# Antibody Fv variants against Alkalibacillus shikimate kinase

Target, shikimate kinase from Alkalibacillus: MTTIALIGFMGSGKTTIGQRLARSMEIPFVDTDDEIVNRVGMSVPEIFDHFGEQYFRSVESEILKSLSKKKCVVATGGGIIKLDTNRQMLRSDDFLTVWLDLTFDTVMKRIANDESRPLWNQDVEKRMSLFNSRQALYDDSSHFSVNVDGQPVEELIEEIKRYIYSYTMFGTKRQSDENR

Starting Fv: VH: QVQLTESGPGLVAPSQSLSITCTVSGFSLKMISVHWVRQPPGKGLEWLVVIPSNGTKKYNSALKSRLSISKDNSKSQVFLKMNSLQTDDTAMYYCARIGGGGYWGQGTTLTVSS VL: DIELTQSPATLSVTPGDSVSLSCRASQSISRYLHWYQQKSHESPRLLIKYAKELESGIPSRFSGSGSGTDFTLSINSVETEDFGMYFCQQRLGWAITFGGGTKLEIK

Predicted structure:
Amino acid sequence: MTTIALIGFMGSGKTTIGQRLARSMEIPFVDTDDEIVNRVGMSVPEIFDHFGEQYFRSVESEILKSLSKKKCVVATGGGIIKLDTNRQMLRSDDFLTVWLDLTFDTVMKRIANDESRPLWNQDVEKRMSLFNSRQALYDDSSHFSVNVDGQPVEELIEEIKRYIYSYTMFGTKRQSDENR
Amino acid sequence: QVQLTESGPGLVAPSQSLSITCTVSGFSLKMISVHWVRQPPGKGLEWLVVIPSNGTKKYNSALKSRLSISKDNSKSQVFLKMNSLQTDDTAMYYCARIGGGGYWGQGTTLTVSS
Amino acid sequence: DIELTQSPATLSVTPGDSVSLSCRASQSISRYLHWYQQKSHESPRLLIKYAKELESGIPSRFSGSGSGTDFTLSINSVETEDFGMYFCQQRLGWAITFGGGTKLEIK
């Protein structure tokens, strides 16, 4: 089993679902933003302020690469799909990448007043433009997606596990032969 | 293995409407985006529409007034509906999963003729 | 909307020749340009994604280059199985545009 990567727009529940999924599967959980903070020694906004986005993305890529084939659940930042190299890794056999998909309406319900996200703190048209610009990138970067609109987290976890199992059966034809 | 299989009526008269079906197997339809693309005989590819997993549809703006897309996840089927057919709608029609690895159906031919 | 212009429309070559096919976008699409091969009576086959990333199982004689508006597909030492149609495709967002195609045919 490869590393399970969760991608999706802000408000999709990557950390909450990721922690619960990892616990249910009895494998480690990693958050890429937490790993970046730990490596650099400062918060994400401070990294952007002191070193800029290009530096942040370079560290993010290095951390994503280090998580290849680690048999863990990884919650990623919403912008991880901006770099070509990250998208290439997420689509490779080193990862099983799940897009936690939601509608713009659900994003607005969940984080409309969240001022802690700099790219989100703008008018509705710019928020929608940000959302729309990323949807195709999440689709291109994922092996499959799960709709998170209006579902209890417990049901989402079991649905994601079923899909991981189904994908593994189609991606590893001879896995059972190794046990003879 | 993900498979996409198109089926349709083959021959339809001008001005009528049609429905073409894409059946998806080997993977859950609710987990993927599905595109429709057509190719007139001897010509290039023209993108028609996508239905993403969340159902937020996007259409080719030139054809939007004549197209609709829907799906039935329980039957693993995507439906393309096209109204006001004309002879220049004659083409091979493909369904495809373009995100997540690039899978195409074999296509189904639609001929629009009197 | 974004238009893709492919040139030449037809390219006649002898097996063993090296060739380059052009795709030009009406506005910048960064590296969100993909190349497809389509042989007679077959569905399109993805060759190259994101301008230069070779798809698994595609021979190394295929390569891609470019960014922004100008993109090139190169075939080093054309083989008989390479004859057919080649399409570029952009996907900056959900809407997809295909180029008009280049026919690679035997001289």

The site spans target helices around Arg87, Gln135 and Tyr163, and strands carrying Asp101 and Ser145. All structures and binding outcomes here come from computation, not experiment. Numbering runs sequentially along each chain, without an antibody scheme. Each variant is built on and compared with the incumbent, the best design so far. The starting Fv has no reliable pose.

## 1. Light-chain Glu53 to Gln

This CDR-L2 substitution is predicted to weaken binding and is dropped. It removes a negative charge, but neither design docks convincingly, so contacts cannot explain the loss.

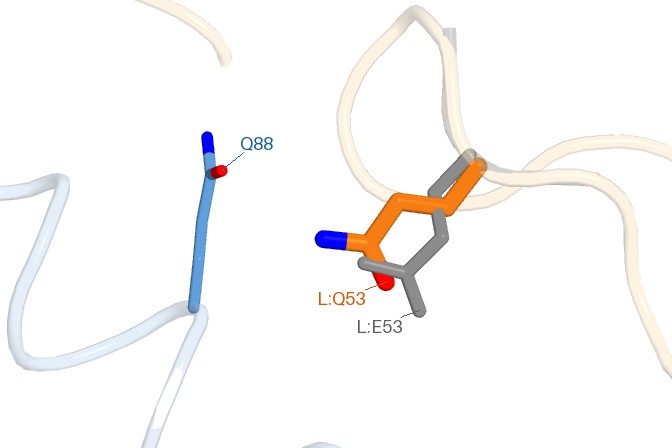
Light-chain Glu53 (gray, overlaid on the new pose) to Gln (orange), with target Gln88 (blue). Here and below, any dashes link polar atoms that lie close in one sampled model; the text follows the consensus of the predictions, so the two can differ.

## 2. Heavy-chain Lys58 to Tyr

With tyrosine at this CDR-H2 position, the variant ranks higher and becomes the incumbent. A pose emerges, but the ring makes no consistent target contact, leaving the reason unclear.

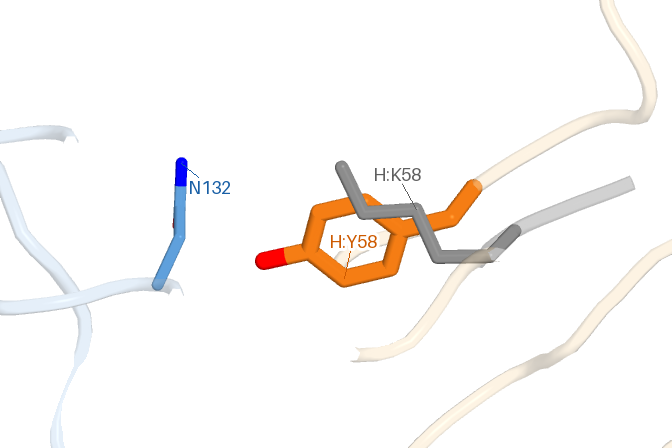
Heavy-chain Lys58 to Tyr, with target Asn132.

## 3. Heavy-chain Ile98 to Arg, light-chain Gly93 to Ser

These CDR-H3 and CDR-L3 substitutions give a predicted gain, and both are kept. Ile98 has no lasting contact, whereas arginine hydrogen-bonds to the target backbone at Asp139, Asp140 and Ser142, plausibly because its guanidinium suits carbonyl oxygens. Heavy-chain Arg97 gains a bond to the target His143 backbone, while heavy-chain Met31 stops packing against target Ser145. Light-chain residue 93 only grazes target Ala136 either way. Arginine is the likelier contributor, though it is not tested alone.

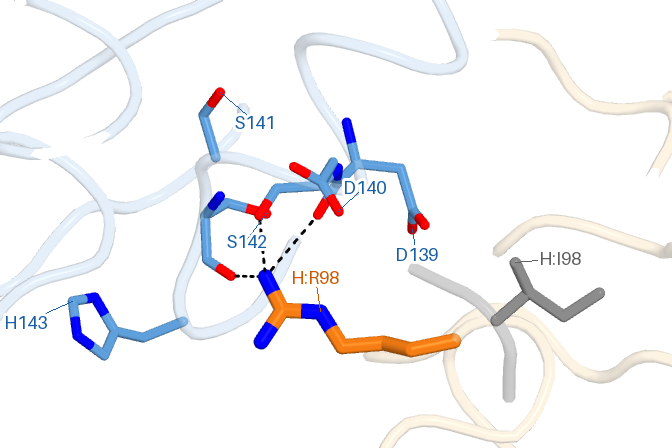
Heavy-chain Ile98 to Arg, with target Asp139 through His143.

## 4. Heavy-chain Ser53 to Phe, light-chain Arg91 to Pro

After these changes in CDR-H2 and CDR-L3, the modelled interface deteriorates sharply, and both are discarded. Ser53 hydrogen-bonds to target Asp101 and Ser145, and light-chain Arg91 brushes target Ala136 and Asp140; the variant has no dependable pose. Phenylalanine trades a hydroxyl for bulk and proline constrains the backbone, so either could be responsible.

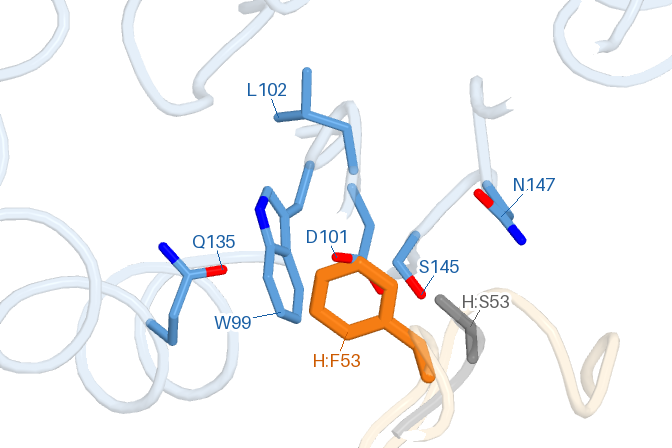
Heavy-chain Ser53 to Phe, overlaid on the earlier pose, with target Trp99, Asp101 and Ser145.

## 5. Heavy-chain Pro52 to Lys, light-chain Ser93 to Val

This CDR-H2 and CDR-L3 pair is predicted to strengthen binding and carries forward. Proline merely skims target Asp101. Lysine forms a salt bridge with it, lies against target Trp99 and hydrogen-bonds to target Gln135, using both its hydrocarbon stem and its charged tip. Valine, like serine, hardly reaches target Ala136, which points to lysine without isolating it.

Heavy-chain Tyr58 now packs against and hydrogen-bonds to target Asn132. Heavy-chain Lys30 loses its salt bridge to target Glu159, and heavy-chain Asn54 loses its backbone bond to target Asp101 and its packing against Thr103.

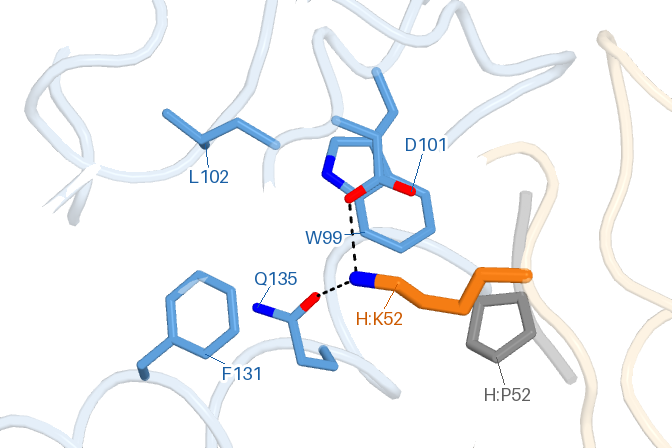
Heavy-chain Pro52 to Lys, with target Trp99, Asp101 and Gln135.

## 6. Heavy-chain Phe27 to Tyr, Asn54 to His

Altered in CDR-H1 and CDR-H2, the variant scores far below the incumbent, which stays. Phe27 rests against target Tyr167, while Asn54 hydrogen-bonds to target Asp101 and packs against Asn147. No reliable pose survives the added hydroxyl and bulkier imidazole, whose effects cannot be separated.

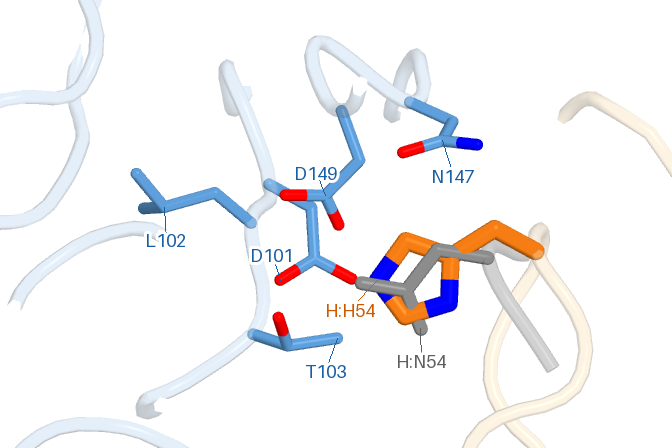
Heavy-chain Asn54 to His, with target Asp101, Thr103 and Asn147.

## 7. Light-chain Trp94 to Tyr

The result in CDR-L3 is a predicted loss, so tryptophan remains. It covers target Gln135, Ala136 and Asp139. Tyrosine still packs against Gln135 and Ala136 but meets Asp139 through a hydrogen bond, and light-chain Tyr32 gains packing against target Asp140. The broader indole surface may be worth more than these additions.

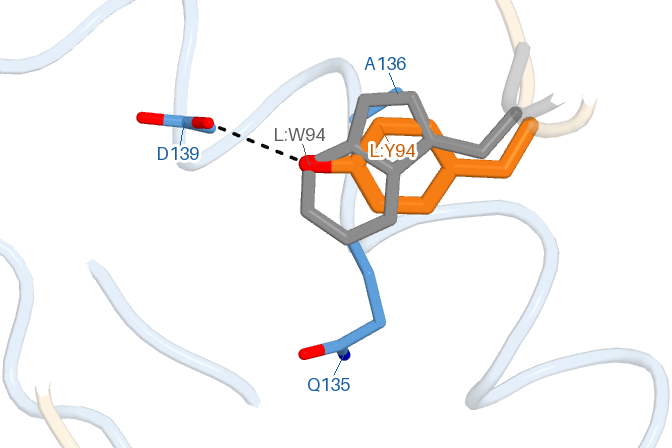
Light-chain Trp94 to Tyr, with target Gln135, Ala136 and Asp139.

## 8. Heavy-chain Lys30 to Ala, Arg97 to Gln

This CDR-H1 and CDR-H3 variant ranks lower and is set aside. Lys30 lightly touches target Ser145, Val146, Glu159 and Tyr163; alanine grazes only Ser145. Glutamine loses Arg97's bond to the target His143 backbone, perhaps for lack of reach, though both substitutions also remove positive charge. New contacts do not compensate: heavy-chain Phe27 with target Phe144, and heavy-chain His35 and Arg98 with target Asp139.

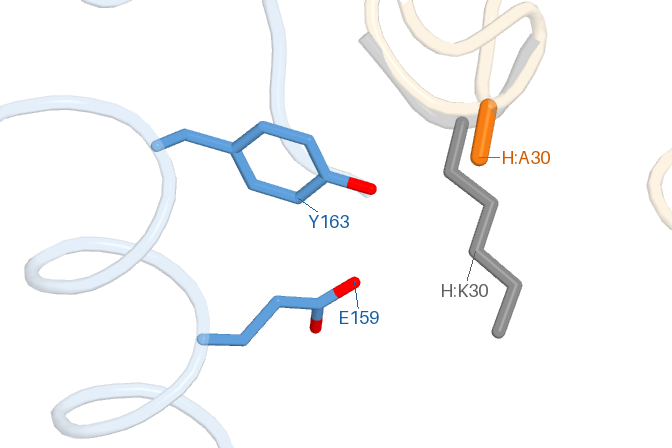
Heavy-chain Lys30 to Ala, with target Glu159 and Tyr163.

## 9. Light-chain Glu53 to Lys

Reversing this CDR-L2 charge is predicted to weaken binding, and glutamate stays. Its salt bridge to target Arg91 gives way to a glancing contact with target Gln88. Heavy-chain His35 replaces Ser33 in bonding to target Asp139, and light-chain Tyr50 stops packing against target Asp140. Since glutamine also ranks lower, the negative charge probably matters.

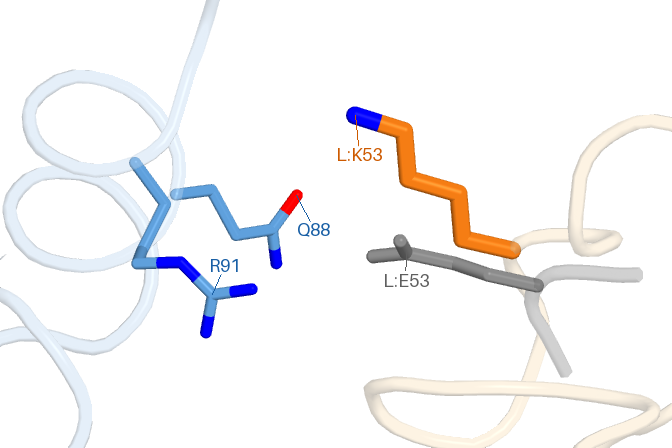
Light-chain Glu53 to Lys, with target Gln88 and Arg91.

## 10. Light-chain Arg91 to Thr

The modelled interface improves with threonine in CDR-L3, making this the new incumbent. Arginine's salt bridge to target Asp140 disappears, and threonine only brushes target Ala136. The contacts do not account for the gain.

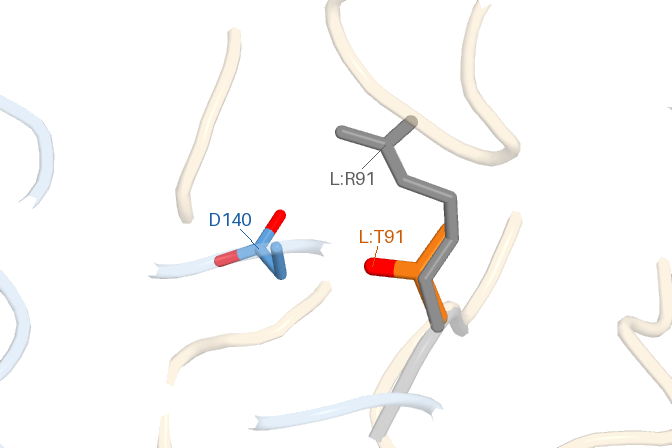
Light-chain Arg91 to Thr, with target Asp140.

## 11. Light-chain Trp94 to Tyr

Repeated alongside light-chain Thr91, this CDR-L3 substitution brings a large predicted loss and is rejected. Tyrosine again retains packing against target Gln135 and Ala136 while exchanging packing for a hydrogen bond at Asp139. This supports a preference for the larger ring, without explaining the steeper drop.

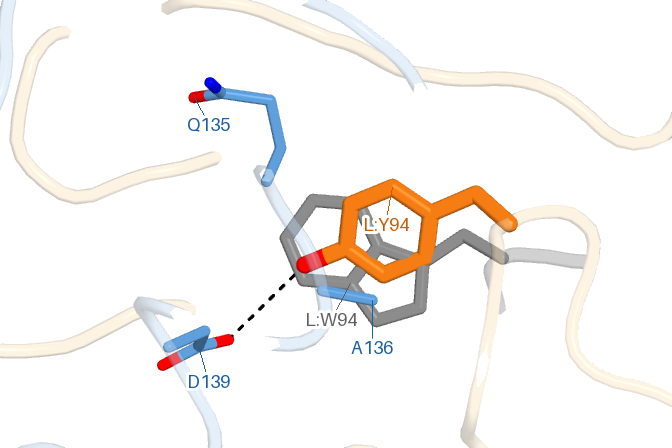
Light-chain Trp94 to Tyr, with target Gln135, Ala136 and Asp139.

## 12. Heavy-chain Tyr58 to Phe, Tyr103 to Pro

With these CDR-H2 and CDR-H3 changes, the variant scores below the incumbent and is not kept. Phenylalanine preserves packing against target Asn132 and Gln135 but cannot hydrogen-bond to Asn132. Heavy-chain residue 103 has no stable contact in either form, though proline could distort the loop, so the missing hydroxyl is only one candidate. The loss comes despite added contacts from heavy-chain Lys30 to target Glu159, heavy-chain Asn54 to target Asp101, and light-chain Tyr32 to target Arg91.

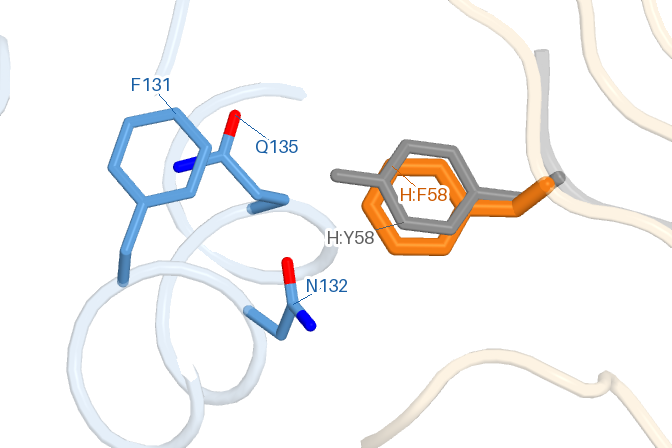
Heavy-chain Tyr58 to Phe, with target Asn132 and Gln135.

## 13. Heavy-chain Phe27 to Tyr, Asn54 to Gly

Together, these CDR-H1 and CDR-H2 substitutions are predicted to weaken binding greatly, and neither is retained. Phe27 packs against target Tyr167 and Phe170, tyrosine against Tyr167 alone. Glycine gives up Asn54's hydrogen bond to target Asp101 and its packing against Asn147, and heavy-chain Tyr58 loses its bond to target Asn132. Variant 6 alters the same positions, so their roles remain entangled.

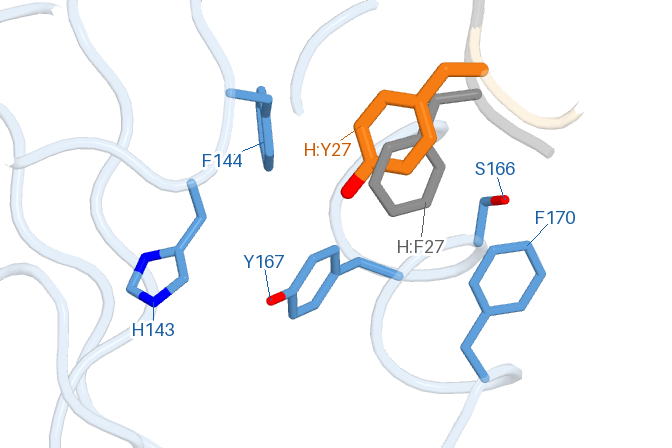
Heavy-chain Phe27 to Tyr, with target Phe144, Tyr167 and Phe170.

## 14. Light-chain Ser30 to Asp

Predicted binding is essentially unchanged by this CDR-L1 substitution, and the incumbent stands. Serine skims target Asp84 and Arg87. Aspartate forms a salt bridge with Arg87 but sits near the negative Asp84, so attraction and repulsion may cancel.

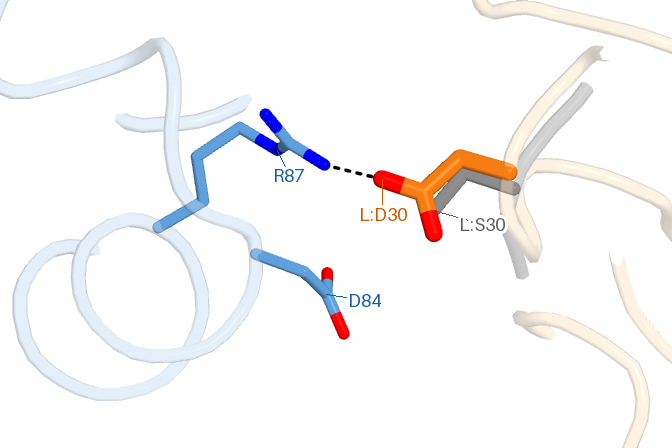
Light-chain Ser30 to Asp, with target Asp84 and Arg87.

## The resulting design

Variant 10 is the overall best, ranking far above the start with a confidently predicted interface. It carries heavy-chain Lys52, Tyr58 and Arg98, and light-chain Thr91 and Val93.

Final Fv: VH: QVQLTESGPGLVAPSQSLSITCTVSGFSLKMISVHWVRQPPGKGLEWLVVIKSNGTKYYNSALKSRLSISKDNSKSQVFLKMNSLQTDDTAMYYCARRGGGGYWGQGTTLTVSS VL: DIELTQSPATLSVTPGDSVSLSCRASQSISRYLHWYQQKSHESPRLLIKYAKELESGIPSRFSGSGSGTDFTLSINSVETEDFGMYFCQQTLVWAITFGGGTKLEIK

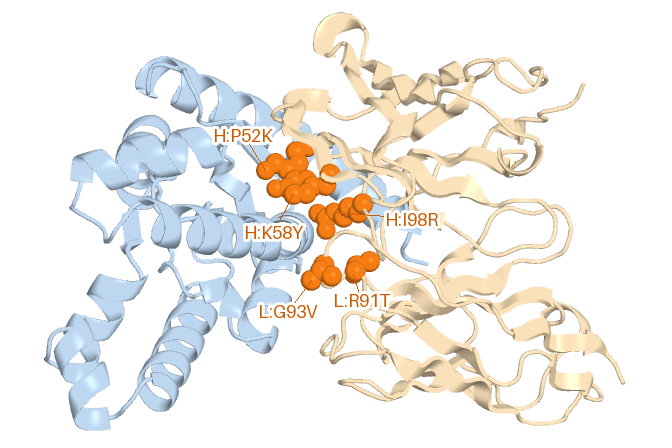
The final complex, with the target pale blue, the Fv pale orange and side chains that differ from the start as orange spheres.

## What the predictions favor

On the heavy chain, the predictions favor arginines at 97 and 98 for the target backbone around Asp140 to His143. They also favor Lys52 against target Trp99 and Asp101, with compact polar Ser53 and Asn54 bonding to target Ser145 and Asp101. Heavy-chain Tyr58 supplies a ring and hydroxyl for target Asn132, while Phe27 and Met31 offer nonpolar surface to target Phe144, Tyr163, Tyr167 and Phe170. Support for these positions comes largely from paired substitutions and modelled contacts.

On the light chain, single substitutions favor a broad tryptophan at 94, an acid at 53 facing target Arg91, and threonine over arginine at 91. The unvaried light-chain Arg31 pairs with target Asp84, and Tyr32 and Tyr50 pack against target Asp140.

The predictions argue against shrinking light-chain Trp94, removing the light-chain Glu53 charge, or changing heavy-chain Phe27 and Asn54 together. An added hydrogen bond or salt bridge does not guarantee a predicted gain, especially where it displaces packing or brings like charges together.